# Redesigning a minibinder against a DUF4920 protein

The target was a DUF4920 domain-containing protein from Flavobacteriaceae.

Target sequence: MKYLVLTLGLLALATTSCAKKQDQQATEEVATTPTKEYETFGQDLDAQLPVLSKEEMWSKFDHLKEGDTLQVAFTSTIKEVCQKKGCWMQVDLDQDKSSFVRFKDYGFFAPMNAAGHEVVMQGKAFVSVVSIDELKHYAKDAGKSEAEIAAITEPKVTYAFEADGIAIAK

Starting binder sequence: GLSPAERRFLELMRRVKERGTEEDKEELRRAVYRSSLTPLDLLRAVRRIFEEAGYPYEKFVEFLKGFNPNDFEDSIDALIEVVSR

Backbone model:
């Protein structure tokens, strides 16, 4: 009976063991502890500067006027990182908004695998607005159709952040 | 008239065209990064510099084809590509 043990072990143990182990593994996987360790890029963060939540930061962005800047620190989750060099990233804000983050002087970058990680950032917040009229002019210059130009009904608003330093949770 | 910063930008573009070294491309990237807040700021600057420097309108259209308003590095790459030709 040289194959009976192999067939029985593979079919019965694999199916039953996977289900039973998955149930046991599910209970053992409940202990998810968020990491408190951070990897720092750029300047060290100023411990005296209050760290805003992403919702508090959205409130600040929502009230910023174009031309104004705010020196601030905030925490959020990284949505996306530039896959060429990590030279920009997008982080969550409230209201399904995101902040476009770049790094001072092109002097440091985010890890390209940082999406999904918590980040603390310190730097300068500002808002950039491209009007509907300006967007339509660019579309015309690019040779877009009248229908494509007419479809431009909202300005492009960028909630920009120039980070002096960041700390990314491991 | 171009400002001193705009003349530097144009000078770096000419170096990329004539020499094409990775060092020249990196210096152009740094100059763009220092002078432009967003990809759309870069678009405005390129349009203005190309007009003042007398670049053919077709070069700006080529830049627009590679321009990405949501990705700064794609937009810098589009500039380098057009300038290198």
């Amino acid at each position: 009976m040289k194959y009976l043990v192999l067939t029985l072990g593979l079919l019965a143990l694999a199916t039953t063991s996977c289900a039973k182990k998955q149930d046991q593994q599910a209970t053992e996987e409940v202990a998810t502890t968020p990491t408190k360790e951070y990897e720092t890029f750029g300047q060290d963060l100023d411990a005296q500067l209050p760290v805003l939540s992403k919702e508090e930061m959205w409130s600040k962005f929502d009230h910023l006027k174009e031309g104004d800047t705010l020196q601030v620190a905030f925490t959020s989750t990284i949505k996306e990182v530039c896959q060429k060099k990590g030279c920009w990233m997008q982080v969550d804000l409230d209201q399904d908004k995101s902040s476009f983050v770049r790094f001072k002087d092109y002097g440091f970058f985010a890890p390209m695998n940082a999406a999904g990680h918590e980040v603390v950032m310190q730097g300068k917040a500002f808002v950039s607005v491209v009007s509907i009229d300006e967007l339509k002019h660019y579309a015309k210059d690019a040779g877009k159709s009248e229908a494509e130009i007419a479809a431009i009904t909202e300005p492009k608003v960028t909630y920009a952040f120039e980070a002096d330093g960041i700390a990314i949770a491991k | 008239g171009l400002s001193p910063a705009e003349r530097r930008f144009l000078e770096l573009m000419r170096r990329v065209k004539e020499r094409g070294t990775e060092e020249d491309k990196e210096e152009l990237r740094r100059a763009v990064y220092r002078s432009s807040l967003t990809p759309l700021d870069l678009l405005r600057a390129v349009r203005r510099i190309f007009e003042e420097a007398g670049y053919p309108y077709e070069k700006f259209v080529e830049f627009l084809k590679g321009f990405n308003p949501n990705d700064f590095e794609d937009s810098i790459d589009a500039l380098i590509e057009v300038v290198s030709r």

Every structure and every effect on binding described here was computed rather than measured.

1. The first variant carried L40F, in the binder's third helix, where leucine had rested against target residues V130 and K156. The predicted effect on binding was favorable, and this variant became the template, the design on which further replacements were made. Phenylalanine kept those contacts and also reached the target's L135 and Y138, while binder L64 settled against Y138. The larger ring probably filled this mostly hydrophobic patch more completely.

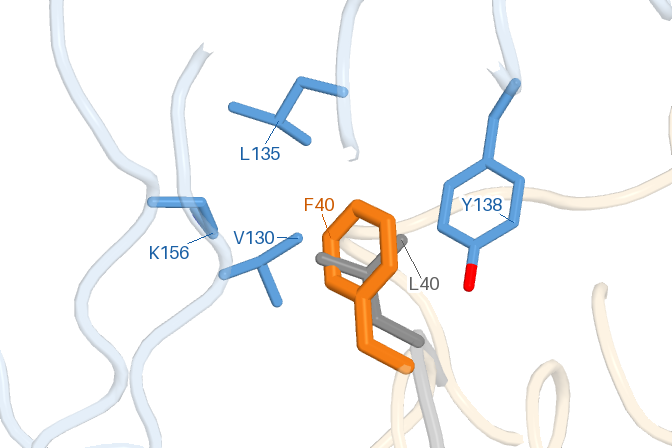
L40F, with the old side chain in gray, the new one in orange, and target residues V130, L135, Y138 and K156 in blue. Here and below, any dashes link polar atoms that lie close in one sampled model; the text counts only contacts that most of the models share.

2. T38L+L43Y changed a loop threonine that touched target T158 and a third-helix leucine that touched target Y138. Following these replacements, predicted binding was enhanced, and both entered the template. L38 spread across the target's F100, F126, T158 and A160, a largely nonpolar strand surface that plausibly suited leucine better than threonine. Y43 stayed against Y138 and added a hydrogen bond to target D141. Either replacement could have contributed to the gain.

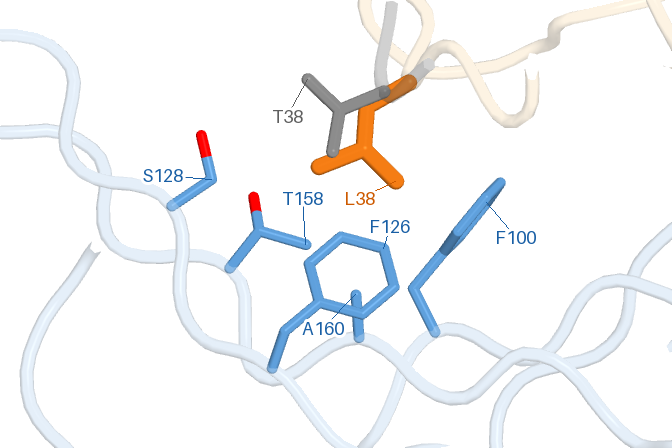
T38L among target residues F100, F126, S128, T158 and A160.

3. Next came V61M+E73D. V61, in the fourth helix, had only grazed target D141, whereas E73, in the fifth, lay against target C82, K84 and C87 and hydrogen-bonded to Y106. The pair hurt modelled binding and was dropped. M61 remained peripheral, but the shorter D73 held on to K84 alone, and binder D71 lost its hydrogen bond to target W88. Reduced reach at position 73 seemed the likelier cause, although it was not tested separately.

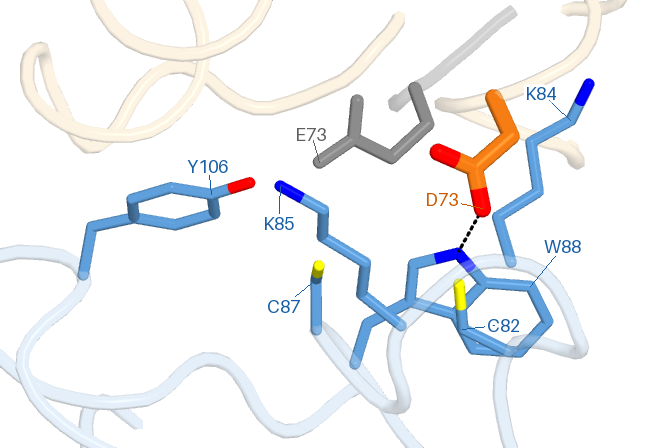
E73D with target residues C82, K84, K85, C87, W88 and Y106.

4. Y33L+L64Q altered the second and fourth helices. Y33 had packed against target C87, R102 and Y106, with hydrogen bonds to C87 and R102, while L64 had touched target Y138, D141 and A142. The computed effect on binding was strongly detrimental, so the template stood. The variant could not be placed reliably on the target, leaving no new contacts to interpret. Losing a well-connected aromatic ring, putting a polar amide at a packing site, or both might have been responsible.

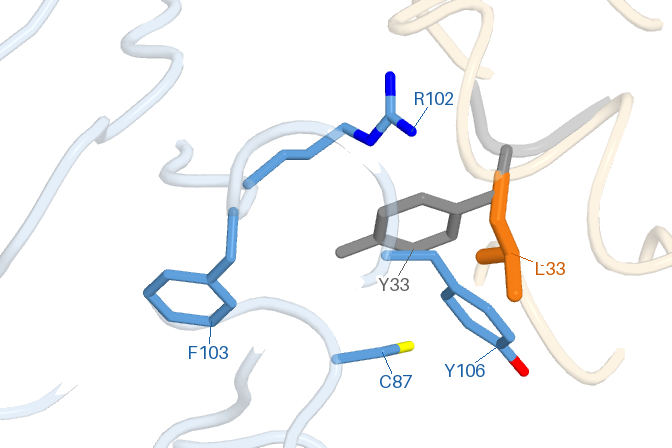
Y33L, laid onto the template's pose, with target residues C87, R102, F103 and Y106.

5. L64M revisited the leucine beside target Y138, D141 and A142. Following this replacement, predicted binding was essentially unaltered, and leucine stayed. Methionine touched the same residues, suggesting that a hydrophobic side chain of similar size could do the same job. Binder D71 lost contact with target W88 at no evident cost.

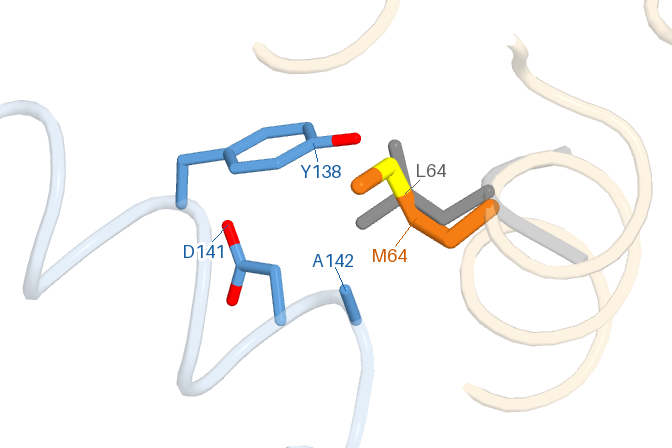
L64M beside target residues Y138, D141 and A142.

6. L38M+F67L involved two loop residues: L38 had covered target F100, F126, T158 and A160, and F67 had leaned on target Y138. The pair weakened predicted binding and was not kept. The binder shifted, leaving M38 only brushing target R102 and L67 without a lasting partner. Binder F40 moved from target V130 to F100 and T158, and the backbone of binder S36 and L37 lost its hydrogen bonds to R102. One or both original side chains probably helped hold the binder in place.

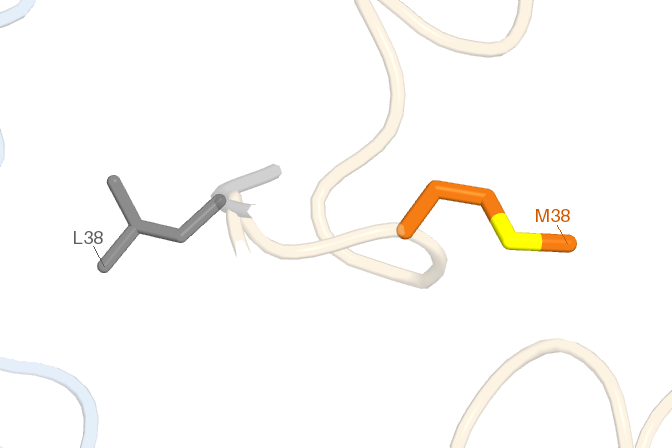
L38M, with the earlier binder laid onto the new pose and no target residue near enough to draw.

7. Y43F removed the hydroxyl from the tyrosine that packed against target Y138 and hydrogen-bonded to D141. The modelled effect on binding was detrimental, and tyrosine was retained. Phenylalanine still met Y138 but could not bond to D141. This suggested that the hydroxyl itself mattered, as a donor to the target's carboxylate.

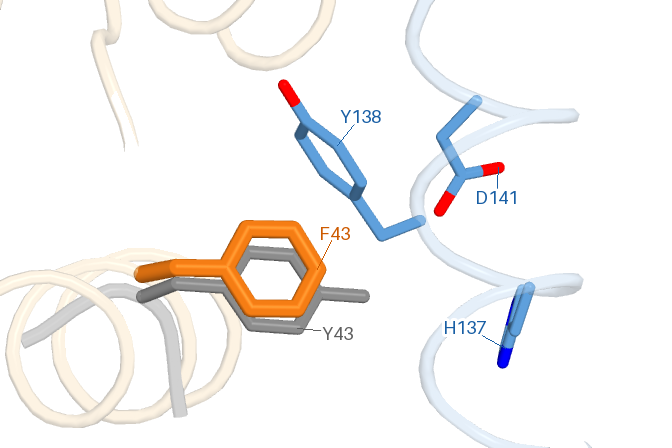
Y43F near target residues H137, Y138 and D141.

8. D71F replaced a loop aspartate that touched and hydrogen-bonded to target W88. Following the replacement, computed binding was reduced, and the template was unchanged. Phenylalanine lay against W88 without the hydrogen bond. Variant 5 had lost that bond harmlessly, however, so the contacts did not fully explain the result. A bulky, uncharged ring may simply have suited this loop poorly.

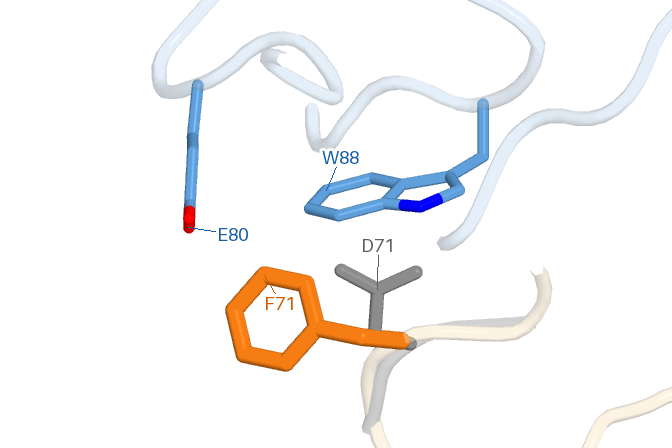
D71F with target residues E80 and W88.

9. L38P+L64M returned to the leucine on target F100, F126, T158 and A160, and to the one on target Y138, D141 and A142. It hurt predicted binding badly and was discarded. M64 preserved its contacts, but P38 no longer reached F100 or A160. Because L64M alone had been neutral, proline was the probable cause: its compact ring covered less surface and may also have constrained the loop's backbone.

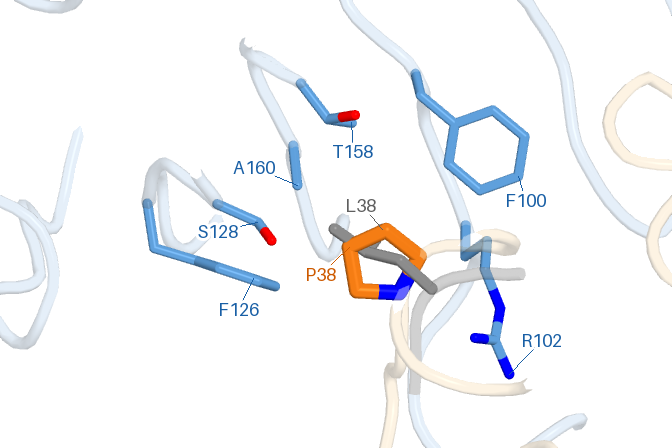
L38P among target residues F100, R102, F126, S128, T158 and A160.

10. Y57P replaced a fourth-helix tyrosine that hydrogen-bonded to target D141. The predicted effect on binding was favorable, and P57 joined the template. Proline made no consistent contact with the target, although binder Y33 picked up target D105. The contacts offered no clear explanation, and an indirect effect on the binder's shape was only a possibility.

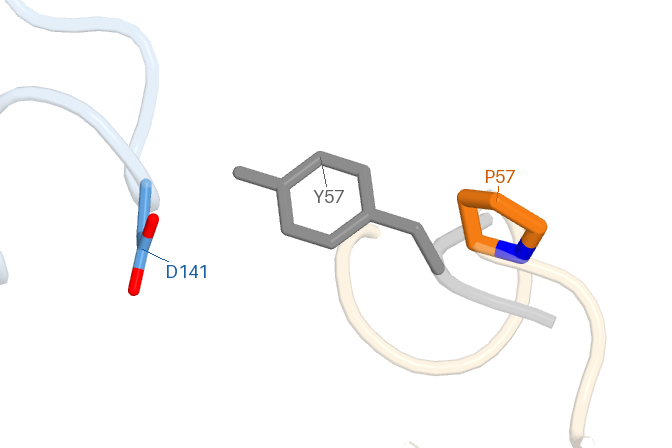
Y57P and target residue D141.

11. E73F exchanged the glutamate that touched target C82, K84 and C87 and hydrogen-bonded to Y106. Following this replacement, modelled binding was about the same, so glutamate stayed. The ring packed against target K84, K85, C87, Y106 and F109, and binder E26 gained a hydrogen bond to Y106. These contacts apparently compensated for those lost, implying that a negative charge was not essential here.

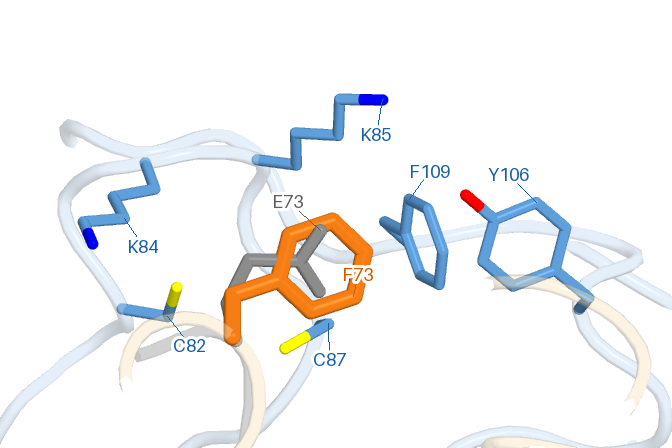
E73F with target residues C82, K84, K85, C87, Y106 and F109.

12. Then came R34N+R44K. R34, in the second helix, had skimmed target R102 and D105, while R44, in the third, formed a salt bridge with target E134. The pair made little difference to predicted binding and was not adopted. N34 packed against D105, and K44 kept only a glancing contact with E134. A gain may have offset a loss, or neither position mattered much.

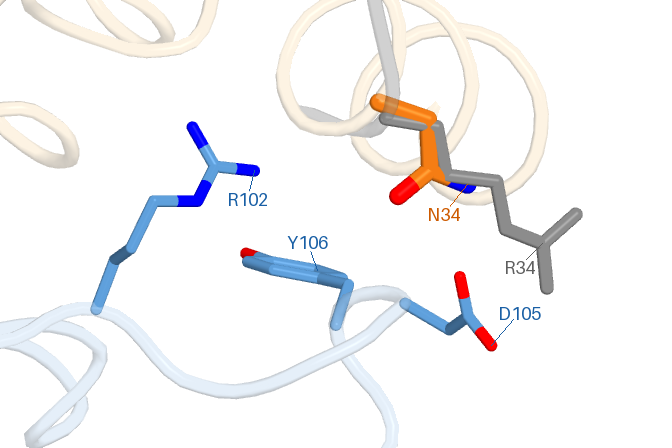
R34N near target residues R102, D105 and Y106.

13. F72Y+E73K changed neighbors in the fifth helix. F72 had lightly touched target W88, F100 and R102, and E73 had engaged target C82, K84, C87 and Y106. The computed effect on binding was severely detrimental, and the template stood. Y72 packed against F100, but K73 scarcely reached K84, and binder L37 came away from target F126. Repulsion between K73 and the target's K84 and K85 was plausible, though F72Y could not be ruled out.

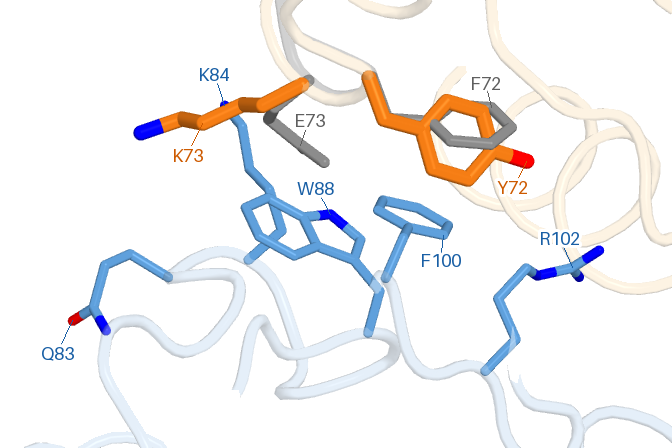
F72Y+E73K, with the earlier binder laid onto the new pose, beside target residues Q83, K84, W88, F100 and R102.

14. F67W enlarged the loop phenylalanine resting on target Y138. Following the replacement, predicted binding was greatly reduced, and phenylalanine was kept. Tryptophan still touched Y138, but binder S36 lost its backbone hydrogen bond to target R102, and binder L37 lost target F126. Despite some new contacts elsewhere, the bulkier ring seemed to have disturbed the wider fit.

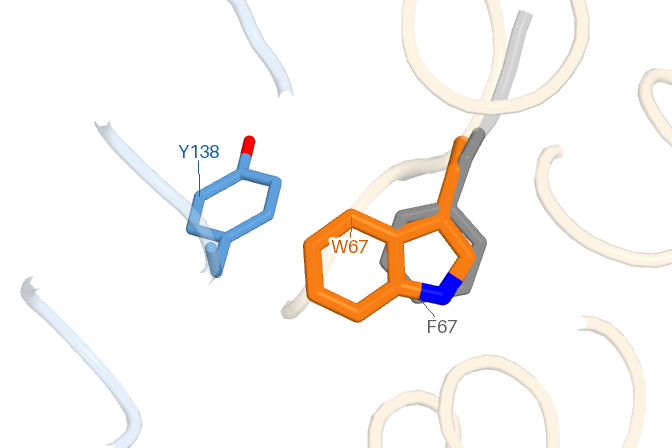
F67W beside target residue Y138.

15. L38Y put an aromatic ring in place of the leucine covering target F100, F126, T158 and A160. It sharply weakened modelled binding and was dropped. Tyrosine lost only T158, a modest change for so large a penalty. Taken with the threonine, methionine and proline variants, this suggested that the patch preferred leucine's particular size and shape.

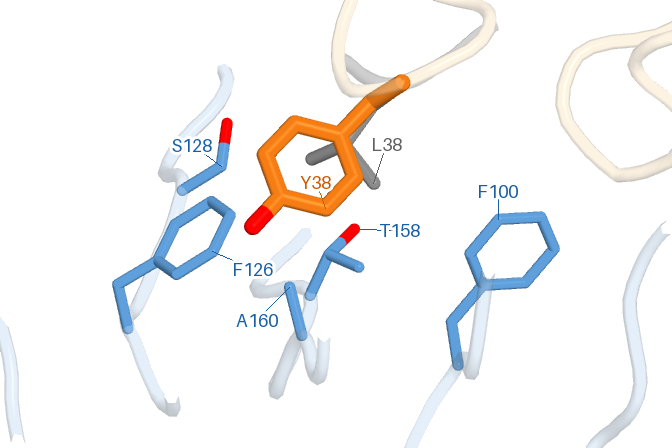
L38Y among target residues F100, F126, S128, T158 and A160.

The best design carried T38L+L40F+L43Y+Y57P. It was predicted to bind far better than the starting binder, with a confidently modelled interface.

Final binder sequence: GLSPAERRFLELMRRVKERGTEEDKEELRRAVYRSSLLPFDLYRAVRRIFEEAGYPPEKFVEFLKGFNPNDFEDSIDALIEVVSR

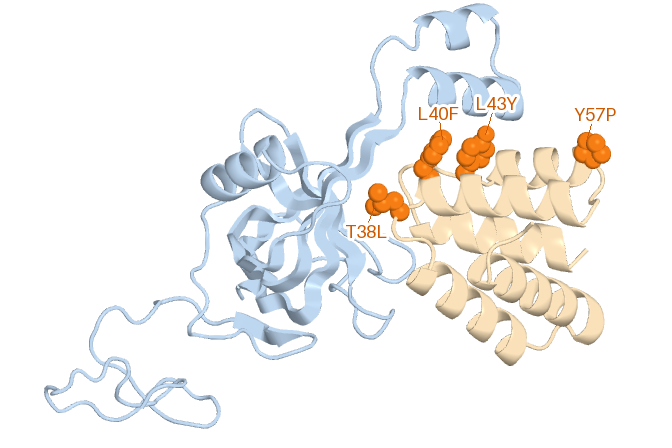
The final complex, with the target in pale blue, the binder in pale orange, and side chains that differ from the start as orange spheres.

Overall, the predictions favored closely fitted hydrophobic packing supported by polar contacts. On the target's F100 and F126 surface, they preferred leucine at binder position 38, with the neighboring backbone bonded to target R102. Around target Y138, they favored phenylalanine at binder positions 40 and 67, leucine or methionine at 64, and a tyrosine at 43 whose hydroxyl reached target D141. Proline at 57 helped without a steady contact of its own.

The best design also retained Y33 against target R102 and Y106, D71 at target W88, and D74 and D77 in salt bridges with target K84. Binder position 73 accepted glutamate or phenylalanine, both able to reach target C87 and Y106. The predictions argued against tyrosine or proline at 38, tryptophan at 67, and phenylalanine at 43 or 71. They also disfavored aspartate or lysine at 73, Y33L+L64Q and L38M+F67L, although those warnings came only from paired replacements.